Nanobody mutations against a Stress responsive A/B Barrel Domain

The starting design is a 119-residue nanobody modelled against a Stress responsive A/B Barrel Domain from Lewinellaceae. All structures and binding effects here are predicted by computation, and none is measured.

Target: MSNAPTPGMIHTVYFWLKPSLSEEERADFVRGAEQLGTVPEVLHFYGGAPAATESRDVTDHSFDYSIHLFFENEAAQLAYQLHPIHLKFVDEQAAKFAVVKVFDSKA

Starting design: ELQLVESGGGLVQAGGSLTVSCAASGDTSHITAMGWSRQAPGKERELVAEILKNGRIYYADTVKGRFTISRDNAKNTLYLQMNSLKPEDTAMYYCAADTYYPNELNTHWGQGTQVTVSG

Predicted structure:
Amino acid sequence: MSNAPTPGMIHTVYFWLKPSLSEEERADFVRGAEQLGTVPEVLHFYGGAPAATESRDVTDHSFDYSIHLFFENEAAQLAYQLHPIHLKFVDEQAAKFAVVKVFDSKA
Amino acid sequence: ELQLVESGGGLVQAGGSLTVSCAASGDTSHITAMGWSRQAPGKERELVAEILKNGRIYYADTVKGRFTISRDNAKNTLYLQMNSLKPEDTAMYYCAADTYYPNELNTHWGQGTQVTVSG
Repeated sequence: MSNAPTPGMIHTVYFWLKPSLSEEERADFVRGAEQLGTVPEVLHFYGGAPAATESRDVTDHSFDYSIHLFFENEAAQLAYQLHPIHLKFVDEQAAKFAVVKVFDSKA
Repeated sequence: ELQLVESGGGLVQAGGSLTVSCAASGDTSHITAMGWSRQAPGKERELVAEILKNGRIYYADTVKGRFTISRDNAKNTLYLQMNSLKPEDTAMYYCAADTYYPNELNTHWGQGTQVTVSG
């Protein structure tokens, strides 16, 4: 049985990367994004490329990668944004972004 | 505010060379990439060349080997040296800069500079 704190919010980000990136650069983005899950305030981390579900009018498979991070509260999410691991991710990877969409929801 | 001003466009004969420049001013501290796009009449704007802040450079296949992008970080100026120009290179050339801060992605565009290749 888990003793982790109950999540109070979910931070979800969808990334569209620049089309000009090589496969090596895209793989490096995934490596960098997965490091975000190591920030101490992150209760759960899930990342992935679009799943191979049926294309429907309401589905959007056009993103390149998504991340879904669970935090105890908004203060924990802010601590994550200021954490050296997150700052390193931004420094190394933000030049690759074409579109970024952030969805912050209560849990 | 980040401002981008292109210069150096003009009329050139096929086979000739031309350099266009883009001066960035204002809040330049959050630029993550700079590049050149072009738009010919009746066509969509297309990325021509881009340089990321880590130095990685990309070229469209149609210009590889003929065009060279470079950046003078001290002057915040981006250059595109265009050699072996062809009539199909005729287009409005736009400077663009991507910024990311604070966790906001924005693309900033200049006014464009016209390049016309005759012959």

Numbering runs sequentially along each chain, without an antibody scheme. In the binder's CDR1, Thr32 rests on target Ala94 and Ala95. In CDR2, Glu50, Lys53 and Arg56 form salt bridges with target Lys18, Asp91 and Glu25, respectively, and Tyr58 lies against target Ser20. CDR3 adds polar contacts through Asp98 and Asn103, and hydrophobic ones through Tyr100 and Leu105. This is the first working design, and every mutation is in the binder.

Variant 1. Asparagine goes in place of Leu105, which sits against target Phe97, Ala98 and Val99. Predicted binding is greatly reduced, and leucine stays. No reliable complex emerges, probably because a polar amide suits this hydrophobic patch poorly.

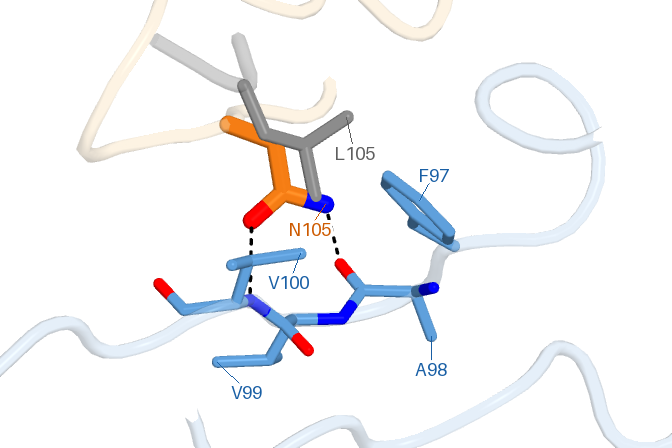
Asparagine in place of Leu105 near target Phe97, Ala98 and Val99, with the old side chain gray, the new one orange and target residues blue. Dashes in these pictures mark polar contacts in a single prediction; the text counts only contacts that most of the models share.

Variant 2. Tyrosine replaces Leu52, which only grazes target Lys18 and Ala95. Computed binding goes down sharply, so the mutation is dropped. The binder's placement becomes uncertain, leaving no contacts to explain the loss.

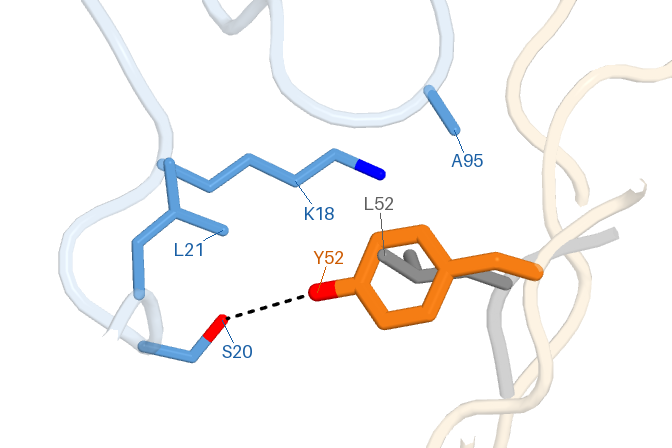
Tyrosine in place of Leu52, with target Lys18, Ser20, Leu21 and Ala95.

Variant 3. Tryptophan goes in place of the same lightly engaged Leu52. Predicted binding is improved, and this becomes the working design. Trp52 contacts target Leu21, Glu25, Ala95 and Lys96. Binder Arg56 loses its packing against target Glu25, keeps the salt bridge and gains a hydrogen bond to the target Ser20 backbone. The broad indole likely spans surface that leucine cannot reach, though the tyrosine result suggests that an aromatic ring alone is insufficient.

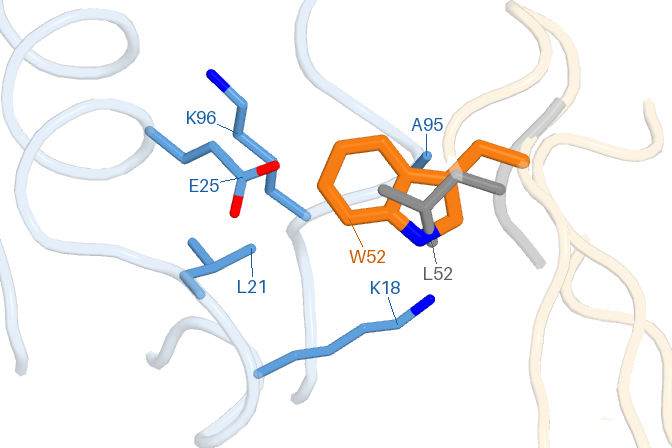
Tryptophan in place of Leu52, with target Leu21, Glu25, Ala95 and Lys96.

Variant 4. Phenylalanine takes the place of Leu105 on target Phe97, Ala98 and Val99. The mutation is expected to reduce affinity and is not kept. The ring retains those neighbours and adds target Val100, so fit may matter more here than reach.

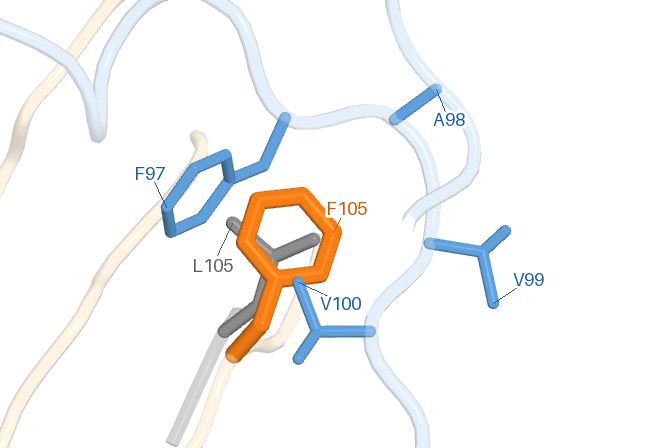
Phenylalanine in place of Leu105, beside target Phe97 through Val100.

Variant 5. Tyrosine replaces Ala33, leucine replaces Arg56 and histidine replaces Asn103. Ala33 skims target Lys18 and Ala95, Arg56 bonds to target Ser20 and Glu25, and Asn103 hydrogen-bonds to target Gln81. Computed binding falls steeply, and all three are discarded. The complex has no dependable arrangement. Crowding at 33 or lost polar bonds could be responsible, but the effects cannot be separated.

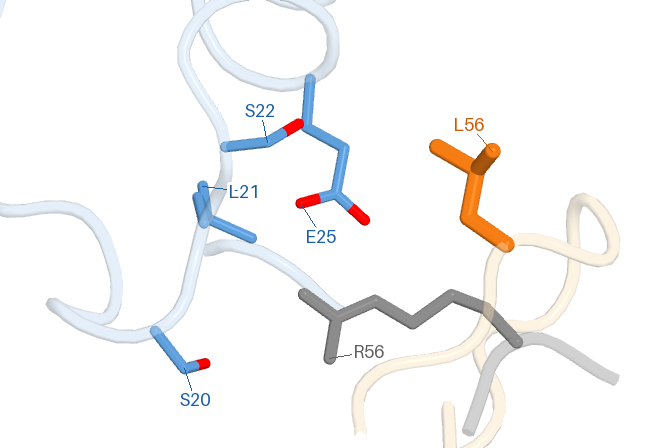
Leucine in place of Arg56, with target Ser20, Leu21, Ser22 and Glu25.

Variant 6. Leucine goes in place of Asp98, a salt-bridge partner of target Lys18, and phenylalanine in place of Tyr100, which covers target Val90, Ala94 and Phe97. Predicted binding is much reduced, and the working design stands. No trustworthy placement is found. Losing the charge pair is a plausible cause, though the missing hydroxyl may also count.

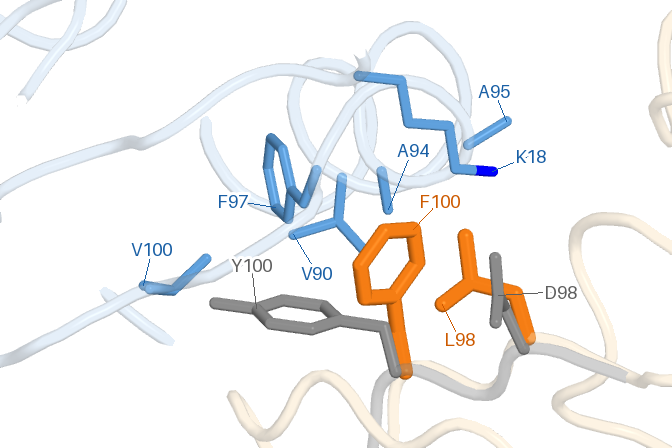
Leucine at 98 and phenylalanine at 100, overlaid on the earlier design's pose near target Lys18, Val90, Ala94 and Phe97.

Variant 7. Alanine replaces Tyr58, which leans on target Ser20. Computed binding goes down, so tyrosine remains. Ala58 makes no consistent target contact, suggesting that the ring supplies useful packing against this loop.

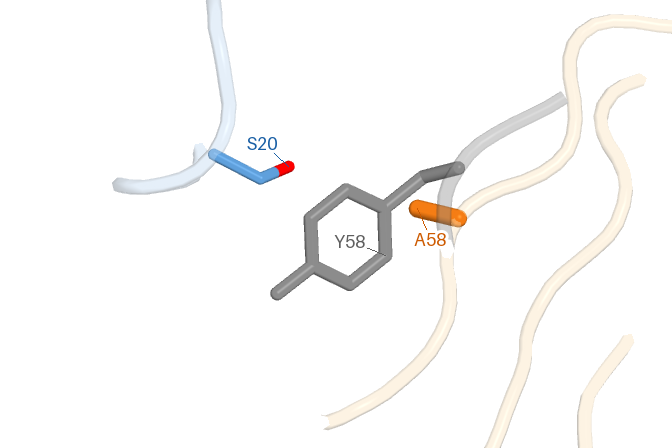
Alanine in place of Tyr58, beside target Ser20.

Variant 8. Arginine replaces Thr32, next to target Ala94 and Ala95, while leucine replaces Tyr100 over target Val90, Ala94 and Phe97. The pair is expected to reduce affinity greatly and is set aside. The binding geometry is unresolved. A long, charged arginine may sit badly against two alanines, or leucine may cover less than the ring does.

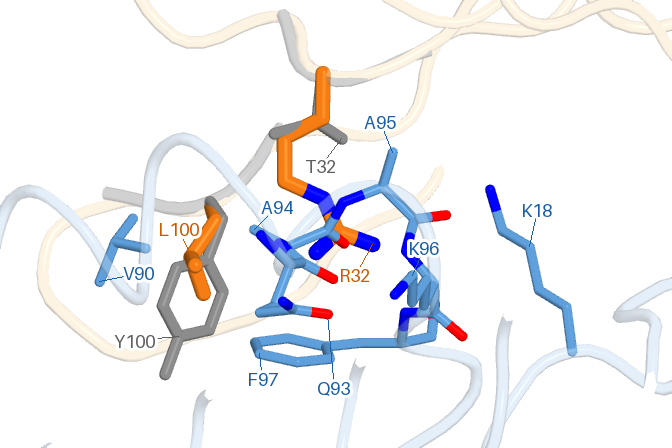
Arginine at 32 and leucine at 100, superposed on the earlier design's pose near target Val90, Ala94, Ala95 and Phe97.

Variant 9. Leucine returns in place of Trp52, which spans target Leu21, Glu25, Ala95 and Lys96. Phenylalanine also replaces Tyr58 at target Ser20, and glutamate replaces Asp98 at target Lys18. Predicted binding is essentially unchanged, and the working design is retained. Leu52 contacts target Lys18, while Phe58 and Glu98 preserve their predecessors' interactions. Since tryptophan outperforms leucine as a single mutation, one or both of the other changes may compensate.

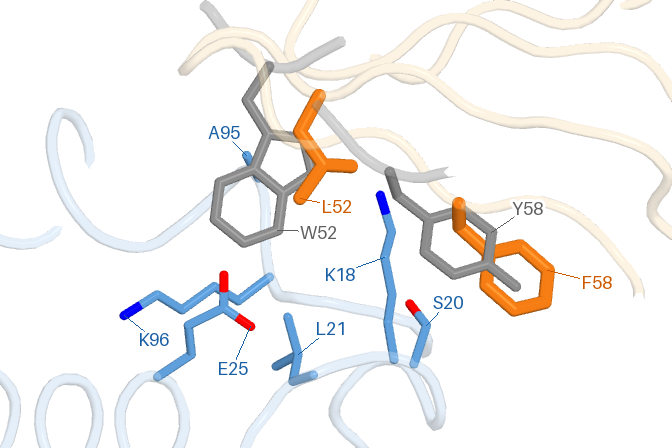
Leucine at 52 and phenylalanine at 58, with target Lys18, Ser20, Leu21, Glu25, Ala95 and Lys96.

Variant 10. Histidine goes in place of Tyr100, serine in place of Asn103 and lysine in place of Leu105. Asn103 bonds to target Gln81, and the other two cover the hydrophobic surface around target Phe97. Computed binding drops heavily, and none is kept. The binder cannot be placed with confidence, possibly because more polar side chains now face that surface.

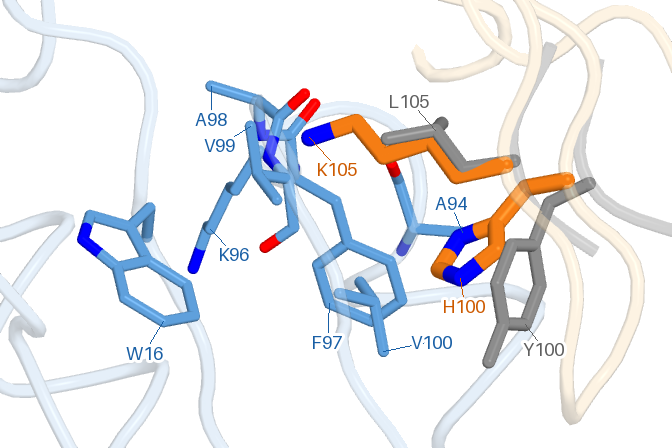
Histidine at 100 and lysine at 105, overlaid on the earlier design's pose near target Ala94, Phe97, Ala98 and Val99.

Variant 11. Isoleucine replaces Trp52, the neighbour of target Leu21, Glu25, Ala95 and Lys96. Predicted binding is reduced, and tryptophan stays. Ile52 meets target Lys18 instead, and binder Lys53 loses its salt bridge to target Asp91. The smaller, branched side chain apparently cannot fill the indole's space.

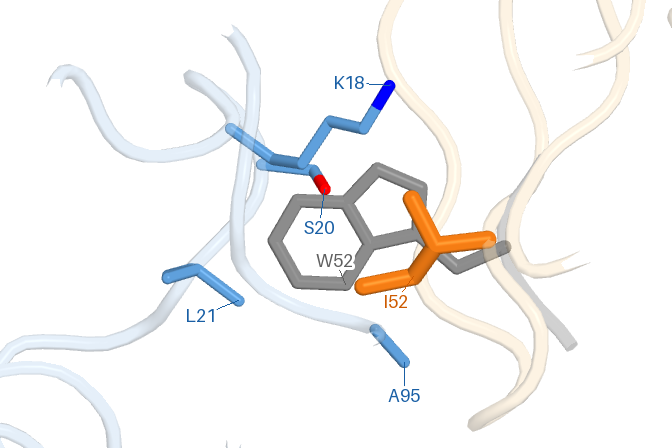
Isoleucine in place of Trp52 near target Lys18, Ser20, Leu21 and Ala95, with the old binder laid onto the new pose.

Variant 12. Isoleucine replaces Thr32 at target Ala94 and Ala95, phenylalanine replaces Tyr58 at target Ser20, and aspartate replaces Asn103 at target Gquestion. Computed binding goes down, and the set is dropped. All three keep the same partners, so the contacts do not explain the decline.

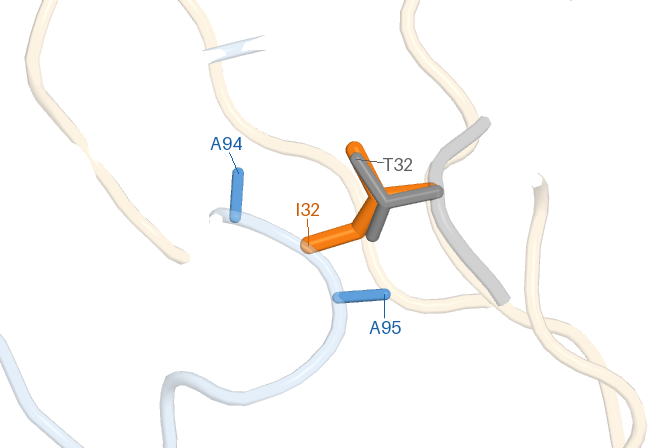
Isoleucine in place of Thr32, beside target Ala94 and Ala95.

Variant 13. Tryptophan goes in place of Thr32, on target Ala94 and Ala95, and tyrosine in place of Asp98, paired with target Lys18. Expected affinity is far lower, and neither is adopted. No convincing complex forms. Excess bulk and the lost negative charge are both possible causes.

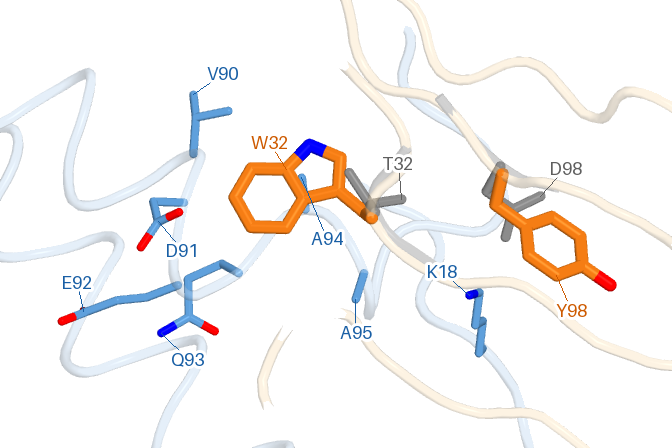
Tryptophan at 32 and tyrosine at 98, superposed on the earlier design's pose near target Lys18, Ala94 and Ala95.

Variant 14. Glutamate replaces Asp98, which pairs with target Lys18, and aspartate replaces Asn103, which hydrogen-bonds to target Gln81. Computed binding goes up, and both join Trp52 in the working design. Glu98 keeps the salt bridge, Asp103 only brushes target His11, Gln81, His86 and Val102, and binder Tyr100 gains contact with target Val100. The longer acid may let CDR3 settle differently, but neither mutation is tested alone.

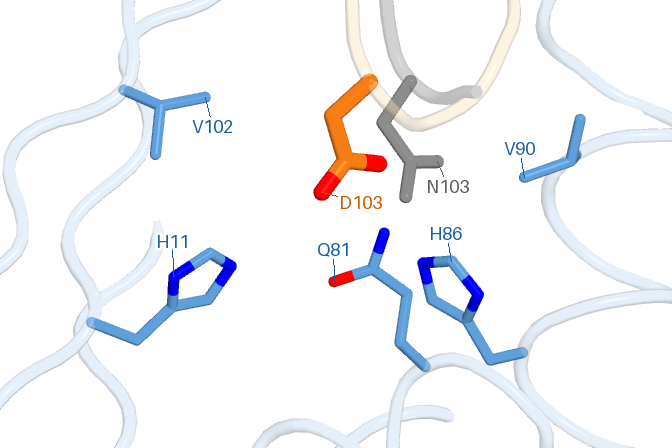
Aspartate in place of Asn103, with target His11, Gln81, His86 and Val102.

Variant 15. Tyrosine replaces Arg56, bonded to target Ser20 and Glu25, and arginine replaces Glu98, paired with target Lys18. Phenylalanine also replaces Leu105 on target Phe97 through Val99. Predicted binding is severely reduced, and the working design holds. The binder's position is uncertain. Removing both salt bridges and setting a positive charge near a lysine probably hurts, and Phe105 is already unfavorable alone.

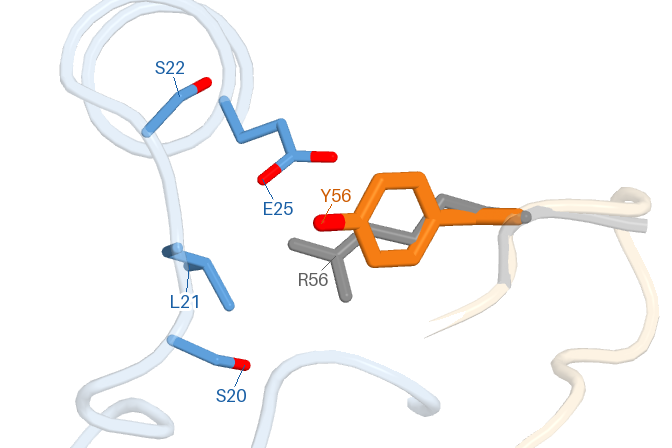
Tyrosine in place of Arg56, overlaid on the earlier design's pose near target Ser20, Leu21, Ser22 and Glu25.

Variant 16. Isoleucine goes in place of Thr28, which has no lasting target contact, and valine in place of Thr32, on target Ala94 and Ala95. Phenylalanine replaces Pro102, which just reaches target Gln81. The combination is expected to enhance affinity greatly and becomes the working design. Ile28 remains unengaged, Val32 keeps both alanine contacts, and Phe102 lies against target Leu78 and Gln81. Binder Asp103 and Leu105 gain packing with target Val102 and Val100, respectively. New aromatic contact with the helix is a plausible contributor, although no single mutation can be credited.

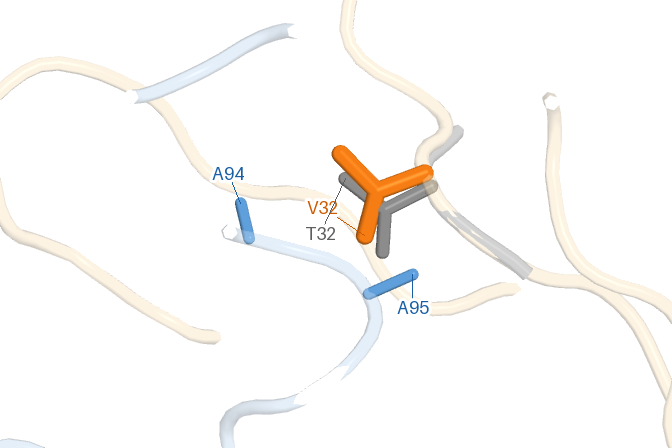
Valine in place of Thr32, beside target Ala94 and Ala95.

Variant 16 is the best design overall, carrying Ile28, Val32, Trp52, Glu98, Phe102 and Asp103. Its predicted binding is greatly improved over the start, and its interface is modelled with confidence.

Final design: ELQLVESGGGLVQAGGSLTVSCAASGDISHIVAMGWSRQAPGKERELVAEIWKNGRIYYADTVKGRFTISRDNAKNTLYLQMNSLKPEDTAMYYCAAETYYFDELNTHWGQGTQVTVSG

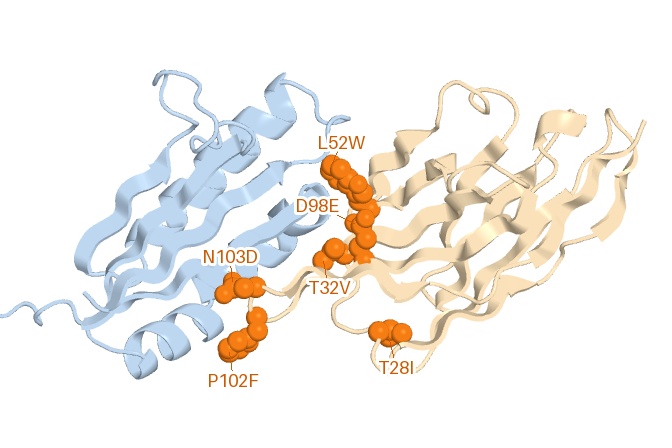
The whole final complex, with the target pale blue, the binder pale orange and side chains that differ from the start as orange spheres.

The predictions favor a binder that combines well-fitted hydrophobic contacts with matched charges. Tryptophan at 52 spans target Leu21, Glu25, Ala95 and Lys96. Tyrosine at 100 and leucine at 105 cover the surface around target Phe97, a compact residue such as valine at 32 meets target Ala94 and Ala95, and a ring at 58 rests on target Ser20. Acids at 50 and 98 pair with target Lys18, while Lys53 and Arg56 pair with target Asp91 and Glu25. Phenylalanine at 102 and aspartate at 103, which hydrogen-bonds to target Gln81 in the final complex, are supported only in combination with other mutations.

Single mutations argue against tyrosine or isoleucine at 52, alanine at 58, and asparagine or phenylalanine at 105. Less directly, the combined variants suggest avoiding bulky residues at 32, replacement of Tyr100, and loss of charge at 56 or 98, all of which accompany large drops in predicted binding.